Nanobody substitutions at a helical site on EthD

Target, the EthD protein from Micrococcales: MDHASTGLLIVTTTPAPGVSEPDFHRWYDEVHVPELRQRVPGIESVERYRGSDAEHPTRFVAVYRISRPANDVLADMRTPGVPGAAAFVDVAAHPPVIAGFDAIG

Starting nanobody (VHH): QVQLVESGGGLVQAEGSLRLSCLVSGDGFRIAILGWYRQAPGKQREFVARILTPSYIKYADSVRGRFTISKDNSKKTLYLQMGSLQPEDTAVYYCRLFRGKSYWGQGTQVTVSS

Predicted starting complex, target first:
Amino acid sequence: MDHASTGLLIVTTTPAPGVSEPDFHRWYDEVHVPELRQRVPGIESVERYRGSDAEHPTRFVAVYRISRPANDVLADMRTPGVPGAAAFVDVAAHPPVIAGFDAIG
Amino acid sequence: QVQLVESGGGLVQAEGSLRLSCLVSGDGFRIAILGWYRQAPGKQREFVARILTPSYIKYADSVRGRFTISKDNSKKTLYLQMGSLQPEDTAVYYCRLFRGKSYWGQGTQVTVSS
């Protein structure tokens, strides 16, 4: 089997208080994603989107395309490292929402 | 391009103190994972300390309580305050910046005499 089933992780985040949008995006793309890809097998790509809802102007989505079962990827992402996510991501007023999805076939 | 230049090394007596600096050229300093590593003669490079923010700092067990890592975003400078130095702290100390990949300085020699 040369290509495993694919899935998605959909991760919604808001920058932490005091973190500028440019710093949040640079950290996400240049530090967070590279660190995850080094530590977590099966992340094929990451695409990022800005929320279009005027009531949530600083809500951002990362869509991870994965090549392993979503729950396995999620478990590896929770392994401790030098995360720093709480330094850049709001964990109180608008905490992250993470959902995993496996391909239906 | 990112370049790192360490300074502040030298010869110091045991129980003495020394402050290392690492000046970073290029952008991305504020968001990067920054750290200090050291390599004694004949040994592999080992972790000393790292910082992302003042709330996210880690030290090697051998230096905890004696060394303090900090950074100044406006000066793009990473610091290592070393106290209670011992001969076994003798090494070349390297600055590291992680952003996509690791960037390393050339190192600065610290020699602790008894």

Residues are numbered sequentially along each chain, without an antibody numbering scheme. The site on the target combines a helical stretch (Asp23, Arg26, Trp27, Glu30, Val31, Pro34, Glu35, Gln38) with a loop (Val82, Pro83, Gly84) and the short helix after it (Ala85, Ala87, Phe88). The binder's CDR1 and CDR3 mainly face the helical stretch, while CDR2 faces the loop and short helix.

All structures and binding outcomes here are computed, not measured. Each mutant is made from and compared with the template, meaning the best design so far.

1. What does I31W/L52E do? Binder Ile31 in CDR1 rests against target Asp23, Arg26, Trp27 and Phe88, and binder Leu52 in CDR2 against target Pro83, Gly84 and Phe88. Prediction: The mutant is expected to bind far worse, with no reliable binding position. A bulky indole may crowd this largely nonpolar patch, or a carboxylate may be costly to bury there.

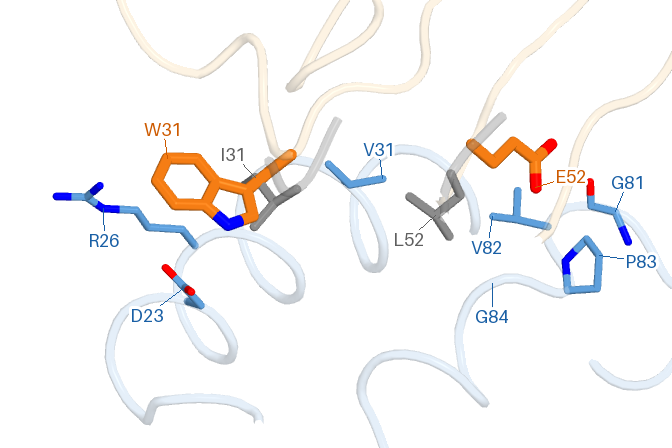
I31W/L52E near target Asp23, Arg26, Pro83 and Gly84, with old side chains gray, new ones orange and target residues blue. Only one of the repeated predictions is pictured each time, with dashes for its possible hydrogen bonds; the discussion ignores those that don't recur across predictions.

2. How does R99Y/S102N fare in CDR3? Binder Arg99 forms a salt bridge with target Glu30 and touches Val31, close to the target's positive Arg26. Binder Ser102 has no steady contact. Prediction: The modelled interaction gets stronger, and this mutant becomes the template. Tyr99 hydrogen-bonds to target Arg26 and lies against Glu30, while Asn102 grazes target Gln38. Relief of charge repulsion may contribute, although binder Arg30 now sits near target Arg26 and neither substitution is tested alone.

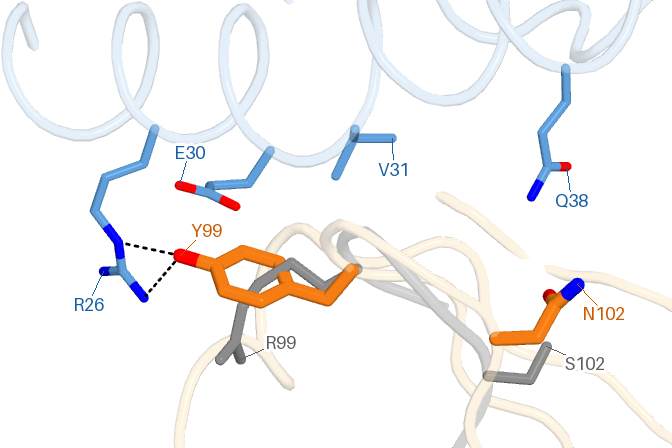
R99Y/S102N with target Arg26, Glu30, Val31 and Gln38.

3. What happens when Y56F removes a hydroxyl from CDR2? Binder Tyr56 lies against target Gly84, Ala86 and Ala87. Prediction: The substitution is predicted to be neutral, and the template keeps tyrosine. Phenylalanine touches the same residues, suggesting that the hydroxyl adds little.

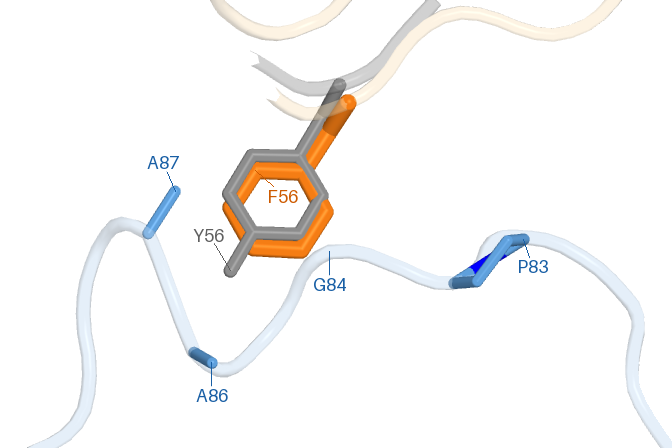
Y56F beside target Pro83, Gly84, Ala86 and Ala87.

4. What follows from Y99G/G100S? Binder Tyr99 contacts target Arg26 and Glu30, and binder Gly100 makes a backbone-to-backbone hydrogen bond with that glutamate. Prediction: The pair is expected to hurt greatly, and no convincing complex emerges. Losing the ring probably removes useful packing, and serine may disfavor the backbone shape that glycine allows.

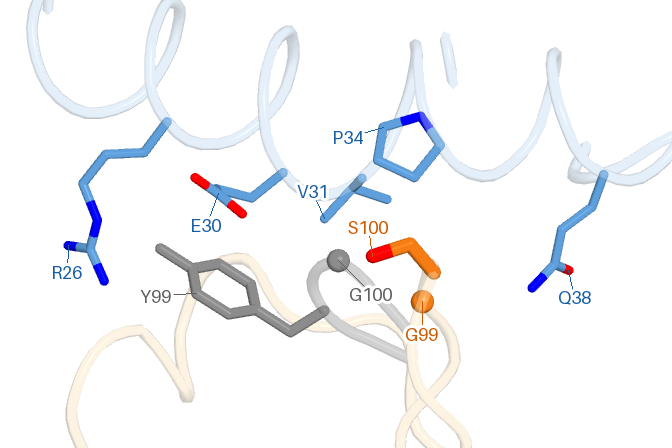
Y99G/G100S overlaid on the template's pose, near target Arg26, Glu30 and Val31.

5. How does Y56S compare? It puts a small polar group in place of the binder ring that meets target Gly84, Ala86 and Ala87. Prediction: This mutant is predicted to bind worse. Ser56 hydrogen-bonds to the target backbone at Pro83 and Gly84 and rests on Pro83, while binder Thr53 gains contact with target Ala87. These gains apparently do not repay the loss of the ring's packing.

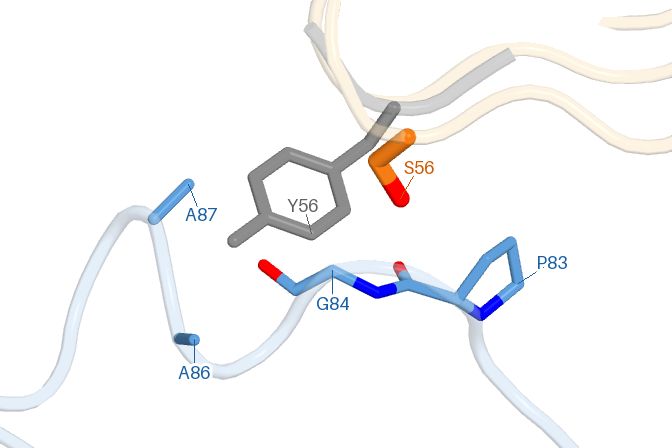
Y56S with target Pro83, Gly84, Ala86 and Ala87.

6. What is the effect of R30K/F98Y? Binder Arg30 forms a salt bridge with target Asp23, near Arg26. Binder Phe98 covers target Val31, Pro34, Glu35 and Gln38. Prediction: The modelled interaction gets much weaker, leaving the binder's placement uncertain. Lysine may not reproduce arginine's salt bridge geometry, or the added hydroxyl may lack room against the helix.

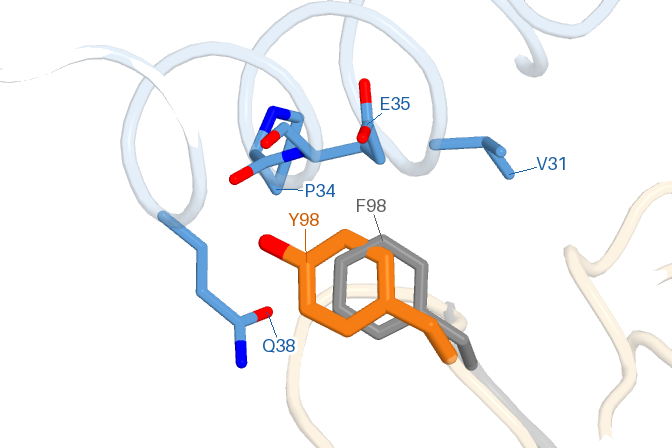
F98Y beside target Val31, Pro34, Glu35 and Gln38.

7. What does T53S/G100Y change? Binder Thr53 only brushes target Ala87, while binder Gly100 hydrogen-bonds to the backbone of target Glu30. Prediction: The pair is predicted to be strongly deleterious, with no dependable docking. A large side chain could disrupt the close approach of the backbones, though a cost from T53S cannot be excluded.

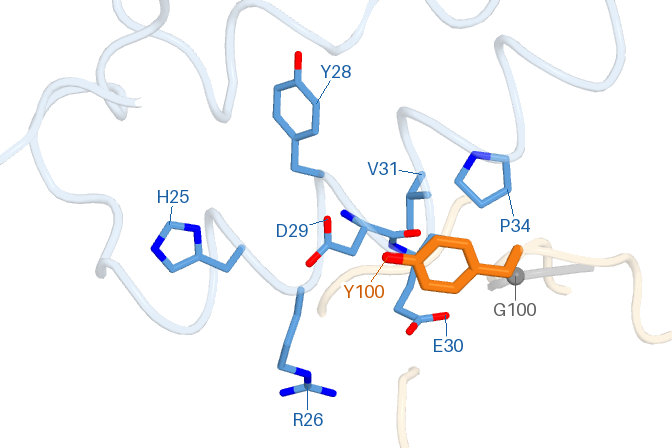
G100Y overlaid on the template's pose, near target Arg26, Asp29, Glu30 and Val31.

8. What about F98L? Leucine replaces the binder ring lying across target Val31, Pro34, Glu35 and Gln38. Prediction: The substitution is expected to help, and it joins the template. Leu98 keeps only the packing against target Glu35, but binder Ile33 now also reaches that residue, and binder Asn102 hydrogen-bonds to target Gln38. The smaller side chain may let its neighbors settle closer to the helix.

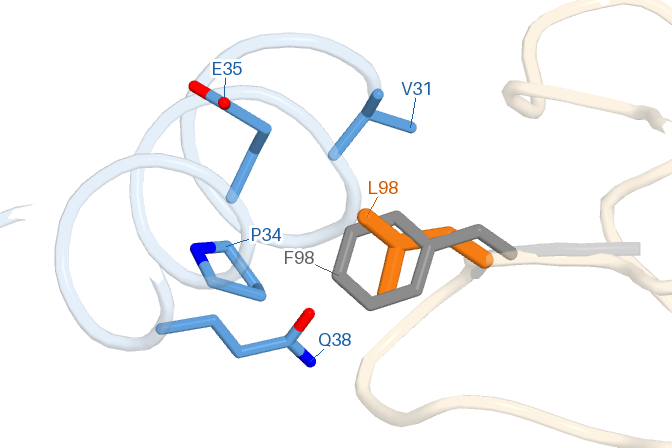
F98L with target Val31, Pro34, Glu35 and Gln38.

9. How does the interface respond to Y56L? In this template, binder Tyr56 touches target Pro83, Gly84 and Ala86. Prediction: The mutant is predicted to bind far worse and cannot be placed reliably. Hydrophobicity alone seems insufficient here, perhaps because branched leucine cannot lie along the loop as a flat ring does.

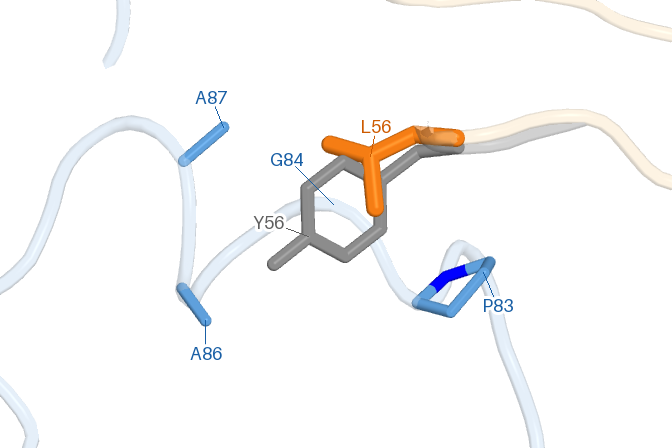
Y56L overlaid on the template's pose, beside target Pro83, Gly84 and Ala86.

10. What comes of R50K/L98P? Binder Arg50 grazes target Pro83, and binder Leu98 rests on target Glu35. Prediction: These substitutions are expected to hurt severely, and no clear bound arrangement appears. Proline restricts the backbone and may distort CDR3, but its effect cannot be separated from that of the lysine.

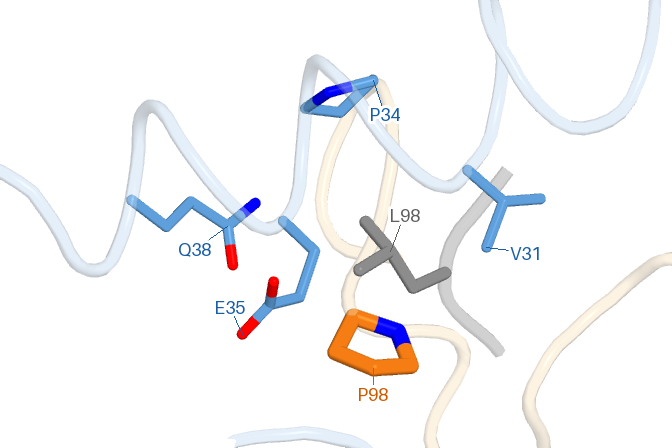
L98P overlaid on the template's pose, near target Val31, Pro34, Glu35 and Gln38.

11. How does Y56N/N102Q fare? Binder Tyr56 lies along target Pro83, Gly84 and Ala86, and binder Asn102 hydrogen-bonds to target Gln38. Prediction: The modelled interaction becomes far weaker, with no trustworthy geometry. Asparagine may fail to replace the ring's packing, and the longer glutamine may misplace the amide at position 102.

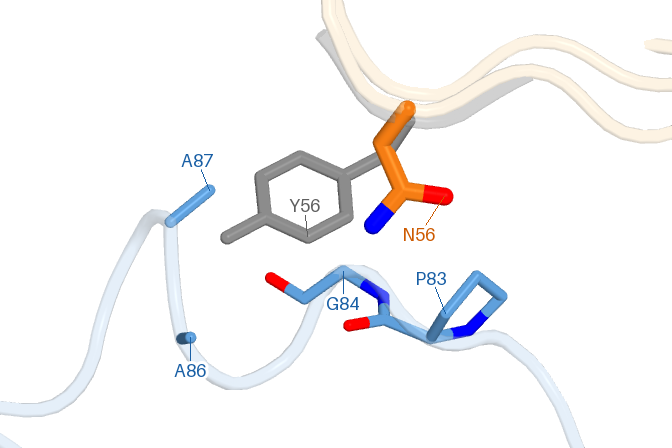
Y56N overlaid on the template's pose, with target Pro83, Gly84 and Ala86.

12. What happens with I31Y/G100V? Binder Ile31 nestles against target Arg26, Trp27 and Phe88, and binder Gly100 hydrogen-bonds to the backbone of target Glu30. Prediction: Much worse binding is expected, and the complex is poorly defined. Both substitutions add bulk where the chains already meet, so crowding at either position is plausible.

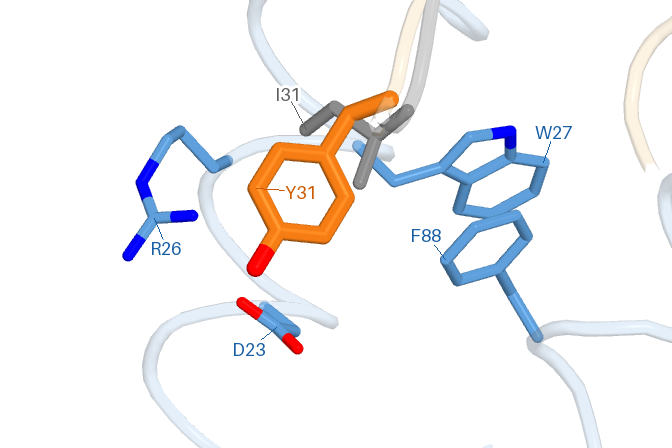
I31Y overlaid on the template's pose, among target Asp23, Arg26, Trp27 and Phe88.

13. What does L52V/Y56D do to CDR2? Binder Leu52 contacts target Gly84 and Phe88, and binder Tyr56 contacts target Pro83, Gly84 and Ala86. Prediction: The pair is predicted to be beneficial and is carried into the template. Val52 sits against target Pro83 and Gly84, and Asp56 hydrogen-bonds to the Gly84 backbone. Binder Ile31 regains contact with target Asp23, and binder Arg50 settles onto target Pro83. Smaller side chains may allow a closer overall fit. Since serine at 56 also bonds to this backbone yet is predicted to hurt, that bond alone is an unlikely explanation, and neither substitution can take sole credit.

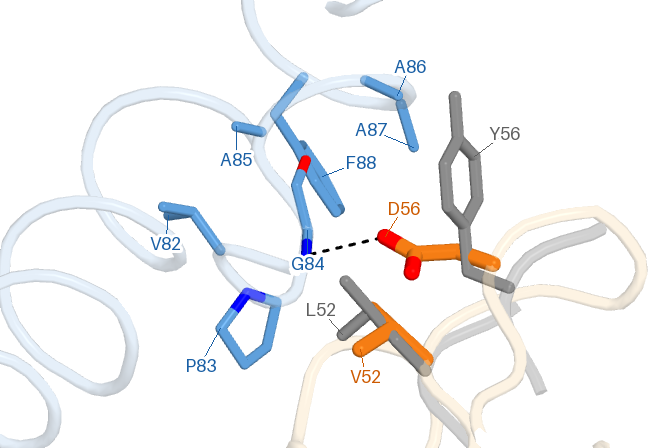
L52V/Y56D along target Val82 to Phe88.

14. What is the effect of V52Y? Binder Val52 meets the target loop at Pro83 and Gly84. Prediction: The substitution is predicted to be highly deleterious. Tyr52 keeps those contacts and adds packing and a hydrogen bond with target Trp27, while binder Ile31 loses touch with target Asp23. The ring may displace CDR1, but the contacts do not explain so large a decline.

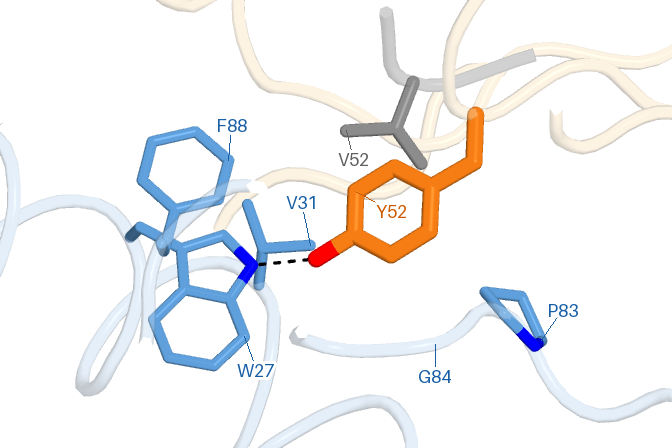
V52Y with target Trp27, Val31, Pro83, Gly84 and Phe88.

15. How does A32Q/I33L affect CDR1? Binder Ala32 skims target Val31, and binder Ile33 fits against target Val31, Glu35 and Pro83. Prediction: The mutant is expected to bind much worse, without a settled position on the target. Glutamine may need more room than is available, or leucine's different branching may spoil the fit between helix and loop.

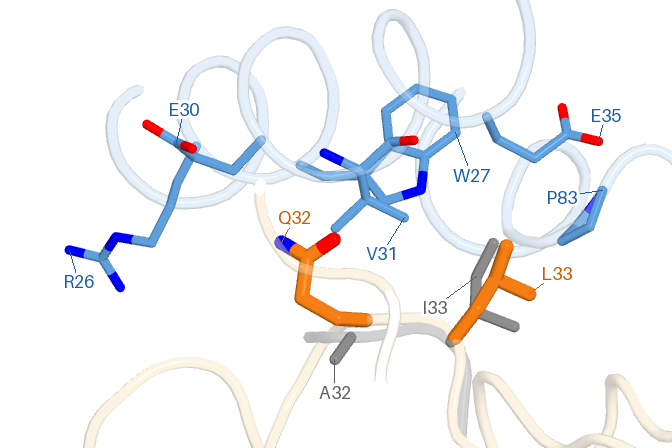
A32Q/I33L overlaid on the template's pose, near target Val31, Glu35 and Pro83.

16. What follows from I31D/N102S? Binder Ile31 touches target Asp23, Arg26, Trp27 and Phe88, while binder Asn102 hydrogen-bonds to target Gln38. Prediction: The modelled interaction weakens sharply, and no credible complex results. Aspartate would put a negative charge beside the target's aromatic rings and Asp23, which is probably unfavorable. Serine may also be too short to reach Gln38.

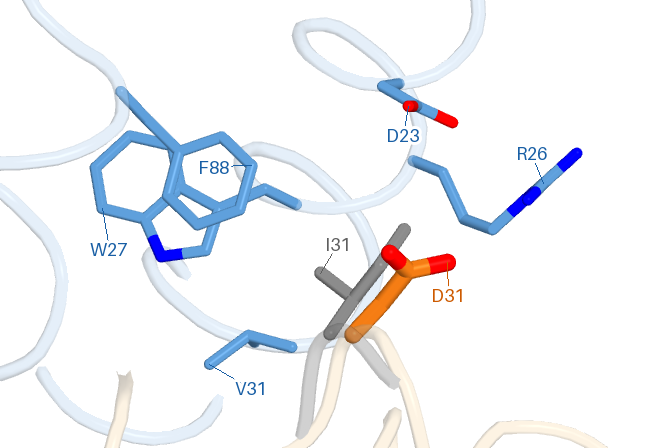
I31D overlaid on the template's pose, among target Asp23, Arg26, Trp27 and Phe88.

17. What about A32Y/Y99S? Binder Ala32 lightly touches target Val31, and binder Tyr99 now spreads over target Arg26, Glu30 and Val31. Prediction: The pair is expected to hurt badly, leaving the binding mode unresolved. It may create crowding at position 32, a gap at position 99, or both.

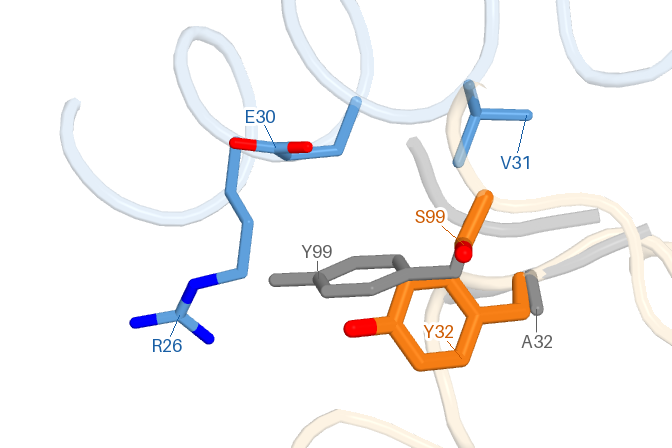
A32Y/Y99S overlaid on the template's pose, with target Arg26, Glu30 and Val31.

18. How does L98G compare? It removes the binder side chain that rests on target Glu35. Prediction: The mutant is predicted to bind worse and is not kept. Gly98 makes only glancing contact with target Glu30 and Val31. Lost packing or a more flexible CDR3 could account for this.

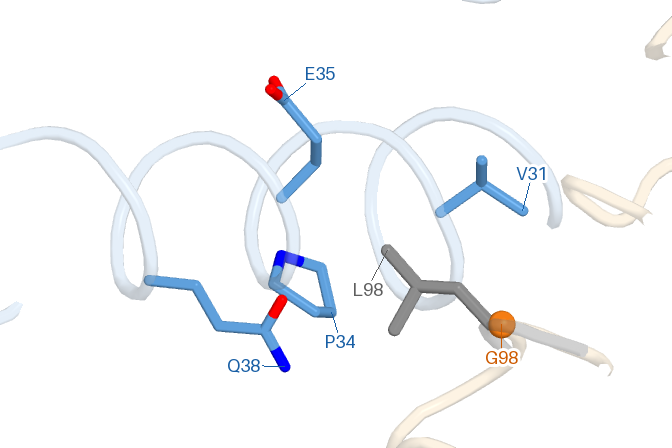
L98G beside target Val31, Pro34, Glu35 and Gln38.

The best design overall is mutant 13, which carries L52V/Y56D/F98L/R99Y/S102N. It is predicted to bind far better than the starting nanobody, and its interface is modelled with confidence.

Final sequence: QVQLVESGGGLVQAEGSLRLSCLVSGDGFRIAILGWYRQAPGKQREFVARIVTPSDIKYADSVRGRFTISKDNSKKTLYLQMGSLQPEDTAVYYCRLLYGKNYWGQGTQVTVSS

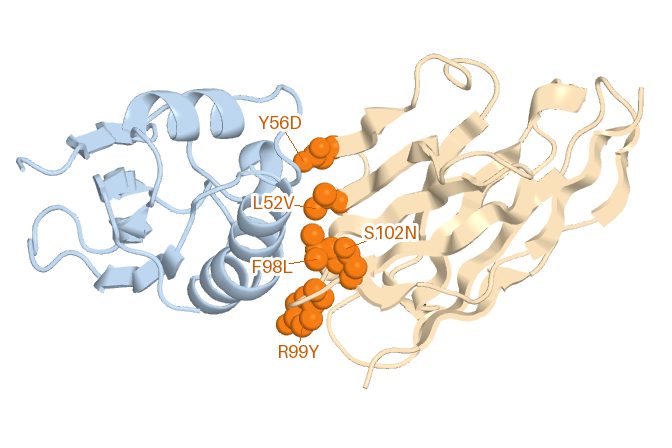
The whole final complex, with the target pale blue, the binder pale orange and side chains that differ from the start as orange spheres.

Along the target's helical stretch, the predictions favor a CDR3 with a medium-sized nonpolar residue at 98, where leucine outperforms both phenylalanine and glycine. They also favor tyrosine at 99, over target Arg26, Glu30 and Val31, together with asparagine at 102, within hydrogen-bonding reach of target Gln38. Binder Gly100 supplies the backbone bond to target Glu30. In CDR1, the favored design retains Arg30 for its salt bridge to target Asp23, Ile31 against target Trp27 and Phe88, and Ile33 between the target's helix and loop.

At target Pro83 and Gly84, the predictions favor the compact binder pair Val52 and Asp56. With leucine at 52, they prefer an aromatic ring at 56 to serine or leucine. They argue against tyrosine at 52, despite its added contacts. Bulk or negative charge at 31, larger residues at 32, proline at 98 and replacement of Gly100 also look best avoided, although that evidence comes only from paired substitutions.